# A helical minibinder against a Mucilaginibacter DUF4468 protein

The target is a DUF4468 domain-containing protein from Mucilaginibacter. Its site consists mostly of beta strands, bordered by loop residues and a short stretch of helix.

Target sequence: MLRSVWKRTLKIVVLTGVVLVASAFKTEPEAALFIHSSNKILAQVYDIAGEVKLKKWELSVTEDHFLRLRKTFQTGKQEYFSLHLTSVADVAYLGNTDKGIIRINTKTDDVIVQTHGDKKGNVDSMATSFSIPLKNIQTEQLDTLYKTFQLFKSGGEEH

Starting binder, 64 residues: SPLADYLRGLFNEAEGNEAKMKAVLDLVNYFIKRADEKEKDILIDLDPQLYARYIYEVKQKARQ

A model of the two together, with the target as the first chain:
Amino acid sequence: MLRSVWKRTLKIVVLTGVVLVASAFKTEPEAALFIHSSNKILAQVYDIAGEVKLKKWELSVTEDHFLRLRKTFQTGKQEYFSLHLTSVADVAYLGNTDKGIIRINTKTDDVIVQTHGDKKGNVDSMATSFSIPLKNIQTEQLDTLYKTFQLFKSGGEEH
Amino acid sequence: SPLADYLRGLFNEAEGNEAKMKAVLDLVNYFIKRADEKEKDILIDLDPQLYARYIYEVKQKARQ
């Protein structure tokens, strides 16, 4: 009898654990995998030489589904570009595997632009497109970025 | 910043709830207007992600 109760308790614990793991995978795993993969790709293929006098840059897809680019210029000025991916209208790649530009057009003026440390005064503005210079991008990497944009364009609920 | 992280969390909690979202938007707007008016170091001026979320949510509300 004691072993029977223990086996039933173990089955309940195992089943509960499986449900919790499956639920976590259904809720987050696909989106989290695409965010992680895309951020790894973006870190590898961003072309700093395609920008004017950058000291550094930070480019990522965020957990609340923004594409965000922070540019830091040699002068210390910073520019921030933020776009919620549900606002994407279309994405195009212009160029070849050596050098190119990914251009993201939005439905309306949905690209949020901010400056900091600008000697001429900081600016907050909206834009209708967002272009990122890329280098050494493989077809598989570009496909992964496209899939990420399509997934989050639909709010992360695509089948 | 801890303040910016807290305010971003409020946006997440308010998703799908118009009354909560309005309250969060009013609160964040208060901080943004203080930054514009005084040009002082306000934590929201140093957190572009919070600003971007605020602008996005304002625009989504206007589309309703």
């Amino acid at each position: 009898m004691l072993r029977s109760v223990w086996k039933r308790t173990l089955k309940i614990v195992v089943l509960t654990g499986v449900v919790l793991v499956a639920s976590a995978f259904k809720t987050e795993p696909e989106a989290a995998l695409f965010i992680h993969s895309s951020n790894k790709i973006l870190a590898q293929v961003y072309d700093i030489a395609g920008e004017v006098k950058l000291k550094k840059w930070e480019l990522s897809v965020t957990e609340d589904h923004f594409l965000r680019l922070r540019k830091t210029f040699q002068t210390g000025k910073q520019e921030y570009f933020s776009l919620h991916l549900t606002s994407v209208a279309d994405v195009a790649y212009l160029g070849n595997t050596d050098k190119g530009i990914i251009r993201i057009n939005t439905k309306t003026d949905d690209v949020i632009v901010q400056t900091h440390g600008d000697k001429k005064g900081n600016v907050d503005s909206m834009a209708t497109s967002f272009s990122i210079p890329l280098k050494n991008i493989q077809t598989e990497q570009l496909d992964t970025l496209y899939k990420t944009f399509q997934l989050f364009k639909s709010g992360g609920e695509e089948h | 910043s801890p303040l910016a992280d807290y305010l971003r969390g409020l946006f997440n909690e308010a998703e799908g709830n118009e009354a909560k979202m309005k309250a969060v938007l009013d609160l964040v707007n208060y901080f943004i207007k203080r930054a514009d008016e005084k040009e002082k170091d306000i934590l929201i001026d140093l957190d572009p992600q919070l600003y971007a979320r605020y602008i996005y949510e304002v625009k989504q509300k206007a589309r309703q």

All structures here are computed, and each substitution's effect is judged from a model's scoring of the interface, not from measurement.

The binder meets the target through its third helix. Binder P48 rests on target Y80, while binder Y51 and I55 lie over target I112. Binder R53 and Y56 meet target F66, and binder K59 and R63 reach an acidic patch around target D109 and D110. Each design is made from, and compared with, the best one so far, called the working design.

## The hydrophobic patch around target I112

The first design combines Y51K and I55V. The original tyrosine lies against target I112, Q114 and D124, and the isoleucine against target I112 and M126. Predicted binding is weaker, so the start remains the working design.

Binder K51 keeps the contact with target I112 and forms a salt bridge to D124, but V55 only grazes its partners. The binder also shifts, costing R53 its salt bridge to target D64 and Y56 its contacts with target F66 and T86. The new charge pair probably cannot make up for the lost hydrophobic bulk, though the two substitutions cannot be separated.

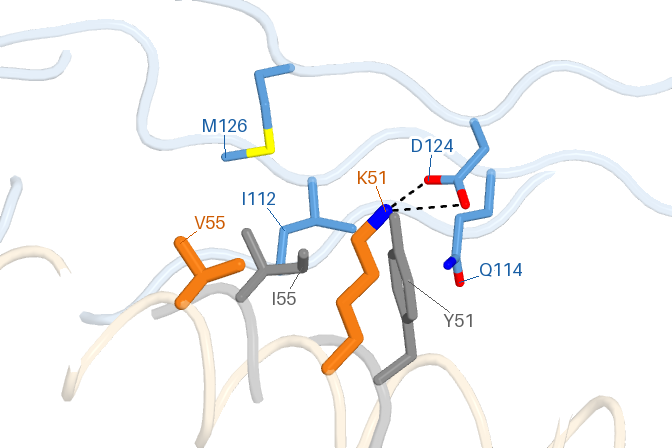
Y51K and I55V beside target I112, Q114, D124 and M126, with old side chains gray, new ones orange and target residues blue. The close-ups each come from a single predicted structure, whose polar contacts are dashed; the description keeps to bonds found in a majority of the models.

## The acidic patch at target D109 and D110

Next come D45Y and K59S. Binder D45 only brushes target H116, whereas K59 makes salt bridges with target D109 and D110 and hydrogen bonds to T108 and the D109 backbone. The predicted effect is strongly negative, and the pair is dropped. The model cannot place this binder reliably. Serine is too short and lacks the charge to stand in for lysine, which is a plausible cause, but the bulky tyrosine may contribute.

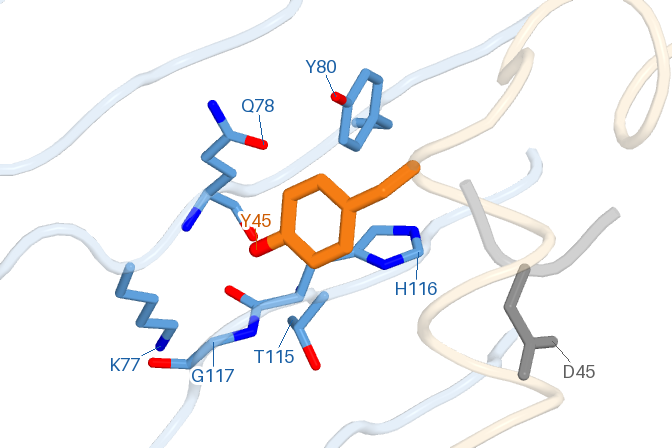
D45Y near target Q78, Y80 and H116, overlaid on the working design's pose.

Another design pairs Q49E with K59I. Binder Q49 makes only glancing contact with target T62, D64 and R68, while K59 engages the acidic patch. This is expected to be a much weaker binder and is set aside. No dependable arrangement of the complex emerges. Isoleucine offers the target's aspartates neither charge nor a side-chain hydrogen bond, and the new glutamate might also repel target D64.

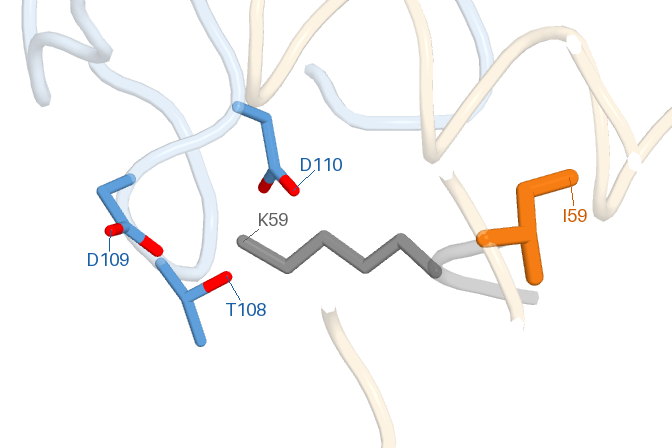
K59I with target T108, D109 and D110, superimposed on the working design's pose.

K59H then changes only the lysine that holds target T108, D109 and D110. It is predicted to destabilize the complex severely, so K59 stays. The binder's placement is again uncertain, and here position 59 alone is responsible. Histidine is shorter and mostly uncharged at neutral pH, suggesting that this patch needs a positive charge on a long side chain.

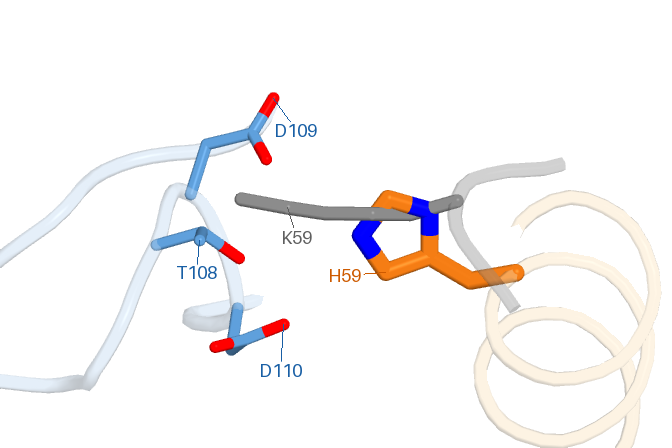
K59H alongside target T108, D109 and D110.

## Around target Y80 and R68

P48S replaces the binder proline that rests on the ring of target Y80. Predicted binding is stronger, and this becomes the working design.

The serine still lies against target Y80 and adds a hydrogen bond to target R68. The binder settles differently: its D41 pairs with target R70, and its I44 meets target Y80 and H116, although K59 gives up its hydrogen bond to target T108. The benefit may come from the new hydroxyl, from releasing proline's backbone constraint so that this end of the helix can engage, or from both.

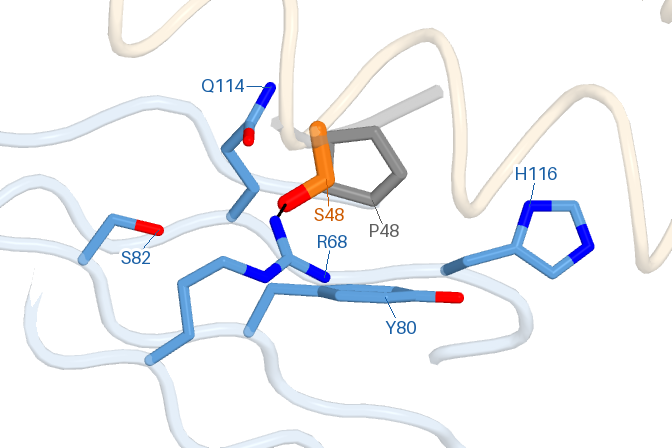
P48S among target R68, Y80, S82, Q114 and H116.

## Behind the interface, in binder helix 2

F31H alters a residue in the binder's second helix that has no consistent contact with the target. Predicted binding is essentially unchanged, and the working design keeps F31. The histidine does not engage the target either, which probably explains the indifference.

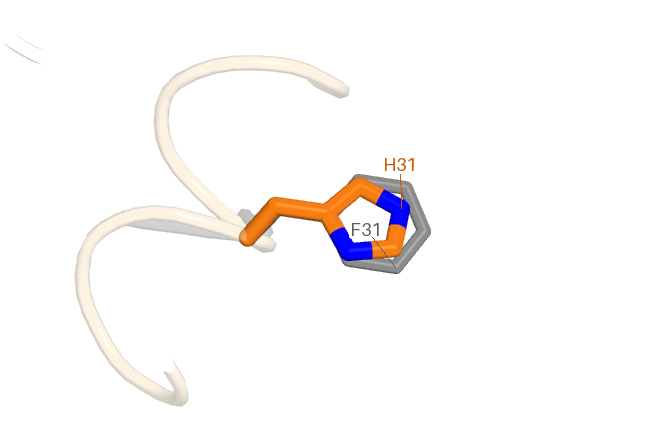
F31H in the binder, with no target residue near enough to draw.

## The aromatic patch at target F66 and H84

I55F and Y56L are made together. Binder I55 sits on target I112 and M126, while Y56 lies against target F66 and H84 and hydrogen bonds to T86. The design is far inferior by the score and is not kept.

Both new side chains retain the old packing partners, and binder K59 regains its bond to target T108. However, the bond to target T86 is gone, and binder R53 leaves target F66. Losing tyrosine's ring and hydroxyl is a likely cost, though phenylalanine may also fit position 55 poorly.

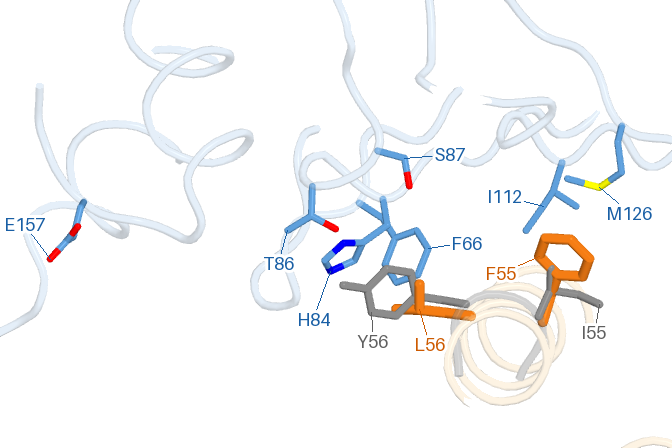
I55F and Y56L against target F66, H84, T86, I112 and M126.

Y56Q changes just the tyrosine that contacts target F66, H84 and T86. Predicted binding is much weaker, so the tyrosine remains. The model finds no convincing way to dock the variant. Since glutamine can form hydrogen bonds, polarity alone seems insufficient, and the ring's flat surface and reach probably matter.

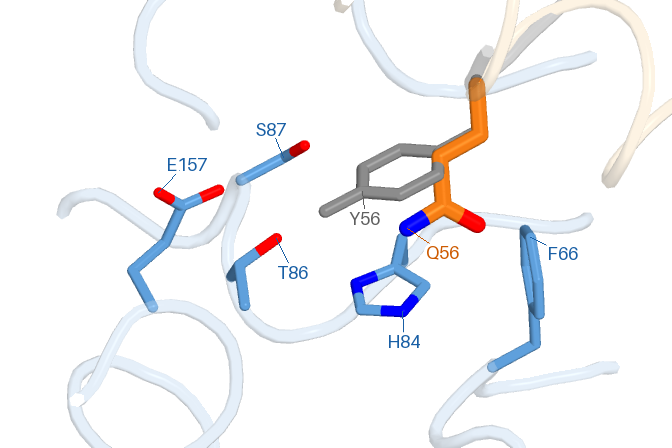
Y56Q near target F66, H84 and T86, overlaid on the working design's pose.

The next design carries D45I and Y56N. In the working design, binder D45 now forms a salt bridge with target R68 and leans on R70, close to the similarly charged target E58. Binder Y56 occupies the aromatic patch. The pair is predicted to destabilize the complex greatly and is discarded. With no trustworthy placement, there are no new contacts to read. Asparagine likely shares glutamine's shortcomings, and isoleucine removes a charge pair, so either could be costly.

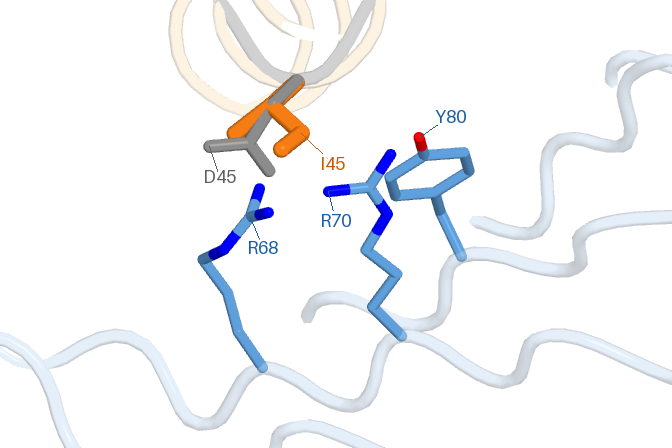
D45I beside target R68, R70 and Y80, shown in the working design's pose.

## The edge near target H116 and R70

I44V shortens a binder side chain lying on target Y80 and H116, and the accompanying E57F replaces a glutamate with no lasting target contact. The predicted effect is positive, and both enter the working design. Binder V44 keeps the same partners and F57 gains none, so the contacts do not explain the improvement or show which substitution supplies it.

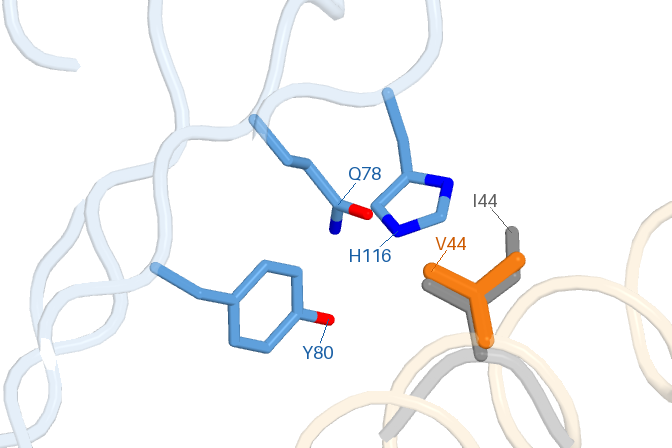
I44V next to target Q78, Y80 and H116.

F31H returns, now with D47Y. Binder F31 has no regular partner on the target, and D47 only skims target Q114 and H116. This design is superior by the score, and both substitutions are carried forward.

Binder H31 remains unengaged and Y47 just grazes target Q114, so again the contacts offer no explanation. The earlier neutral result for F31H points toward D47Y, but that comparison used a different background, and D47Y is never tested alone.

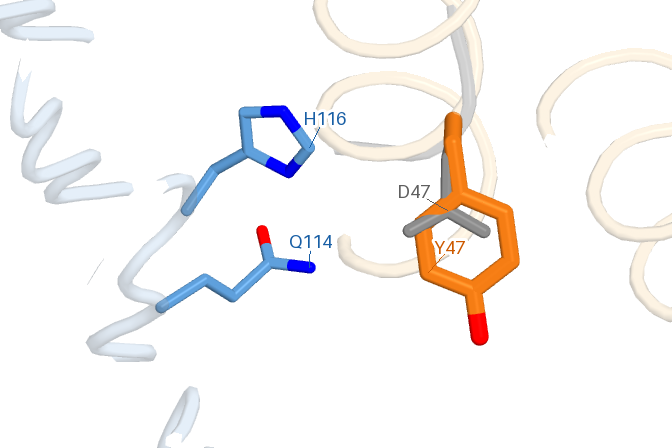
D47Y with target Q114 and H116.

V44A and R63F change opposite ends of the interface. Binder V44 touches target Y80 and H116, while R63 hydrogen bonds to target T108 and forms a salt bridge with D110. The result is expected to be a far weaker binder, and neither is adopted.

Binder A44 keeps only target H116, and F63 finds no stable partner. Binder D45 and S48 both lose their polar links to target R68, although S48 gains a hydrogen bond to target H116. Losses at either end could account for the drop.

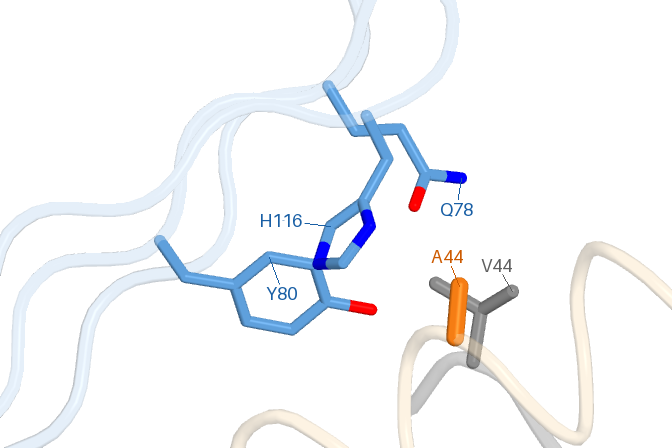
V44A beside target Q78, Y80 and H116.

D45W replaces an aspartate that by now forms salt bridges with target R68 and R70 and a backbone hydrogen bond with R68. Predicted binding is much weaker, so D45 is retained. The tryptophan lies against target R68, R70 and Y80 but makes none of those polar interactions. Pairing with the arginines appears to be worth more than added bulk, even with target E58 nearby.

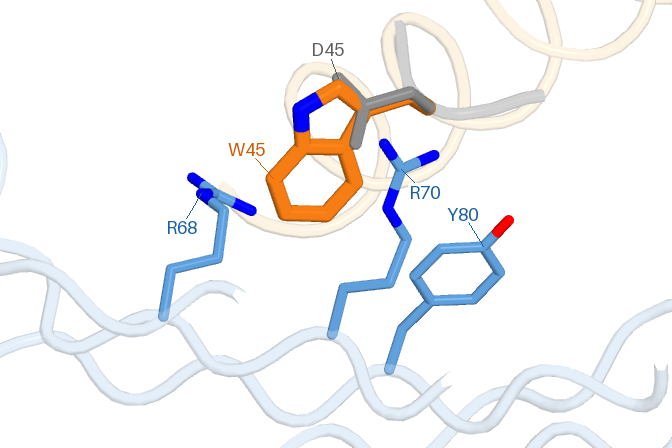
D45W among target R68, R70 and Y80.

## Across the aromatic and acidic patches

Y56D is combined with R63F, changing the tyrosine on target F66, H84 and T86 and the arginine on target T108 and D110. The predicted effect is sharply negative, leaving the working design as it is. The binder has no well-defined position on the target. Aspartate presumably cannot cover the aromatic patch, and phenylalanine cannot form a salt bridge, but their shares of the loss are unknown.

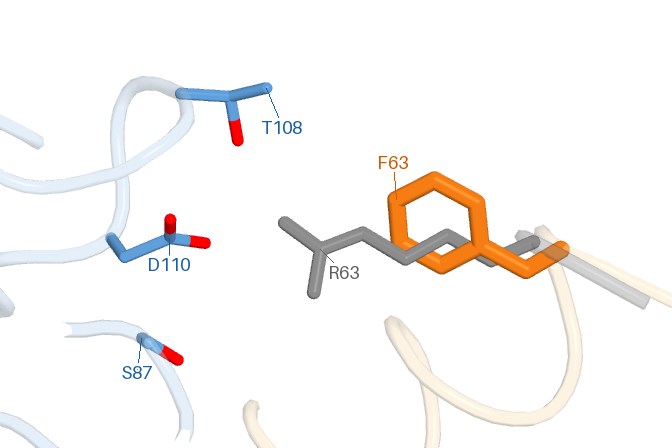
R63F near target S87, T108 and D110, superimposed on the working design's pose.

A52S and K59R follow. Binder A52 touches target F66, and K59 pairs with target D109 and D110 while bonding to the D109 backbone. The design is about level by the score and is not carried forward.

Binder S52 stays on target F66 and adds a hydrogen bond to S82. Binder R59 preserves the salt bridges, trades the backbone bond for one to target T108, and reaches target M126. This fits the need for a long, positive side chain at 59, although the two substitutions could offset each other. It also shows that new hydrogen bonds need not strengthen predicted binding.

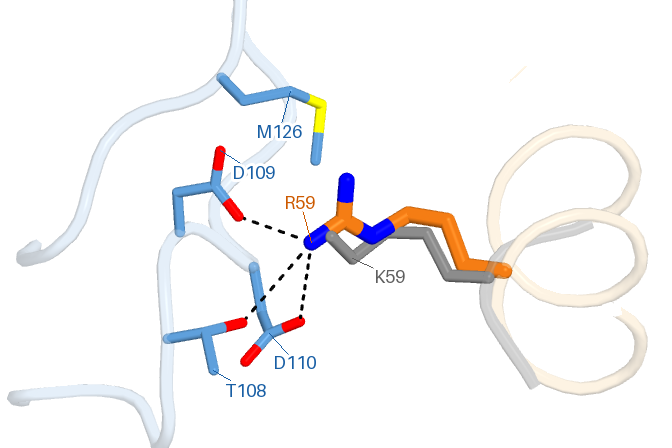
K59R with target T108, D109, D110 and M126.

K59R is also paired with Y56H, replacing the lysine at the acidic patch and the tyrosine on target F66, H84 and T86. This combination is predicted to destabilize the complex greatly and is dropped. The model gives no reliable binding geometry. Because arginine is tolerated alongside A52S, Y56H is the likelier cause: histidine's smaller, more polar ring may not cover target F66 and H84 while also reaching T86.

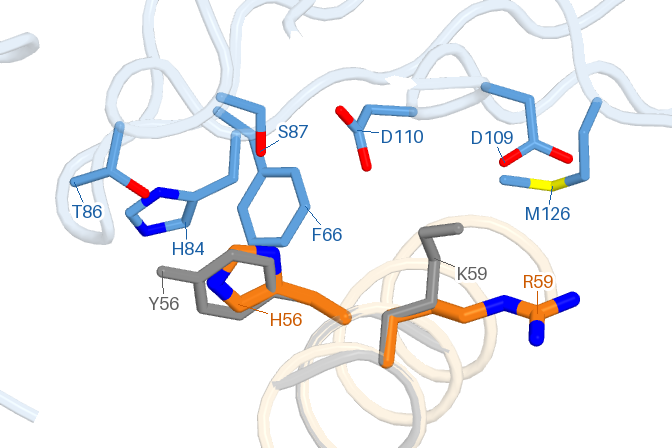
Y56H and K59R near target F66, H84, T86, D109 and D110, overlaid on the working design's pose.

## The whole interface

The best design carries F31H, I44V, D47Y, P48S and E57F. Its predicted binding is far stronger than that of the start, and its interface is modelled with confidence.

Final sequence: SPLADYLRGLFNEAEGNEAKMKAVLDLVNYHIKRADEKEKDILVDLYSQLYARYIYFVKQKARQ

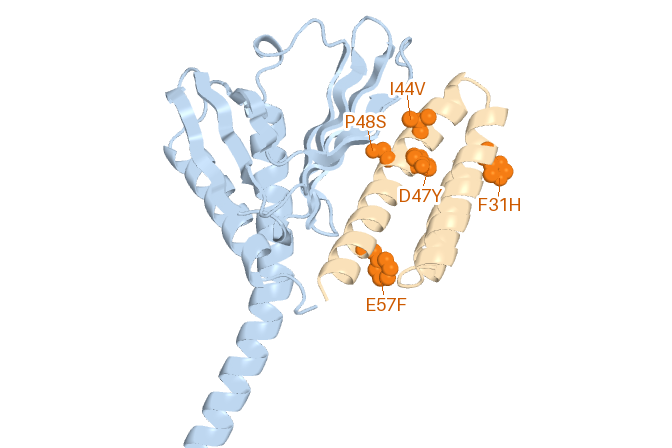
The final complex, with the target pale blue, the binder pale orange and side chains that differ from the start as orange spheres.

The predictions favor a helix that is acidic at one end, hydrophobic in the middle and basic at the other. At the acidic end, binder D41 and D45 complement the target's R68 and R70. Valine or isoleucine at binder position 44 covers target Y80 and H116, and serine is preferred to proline at 48. In the middle, binder Y51 and I55 cover the area around target I112, while Y56 supplies a ring for target F66 and H84 and a hydrogen bond to T86. At the basic end, binder position 59 calls for lysine, or perhaps arginine, facing target D109 and D110, with binder R63 alongside.

Single substitutions give the clearest predicted penalties: avoid tryptophan at 45, glutamine at 56 and histidine at 59. More broadly, every design that loses D45, Y56 or the positive charge at 59 has much weaker predicted binding. Keeping Y51, I55 and R63, and not shrinking position 44 to alanine, also looks favorable, though that evidence comes only from paired substitutions.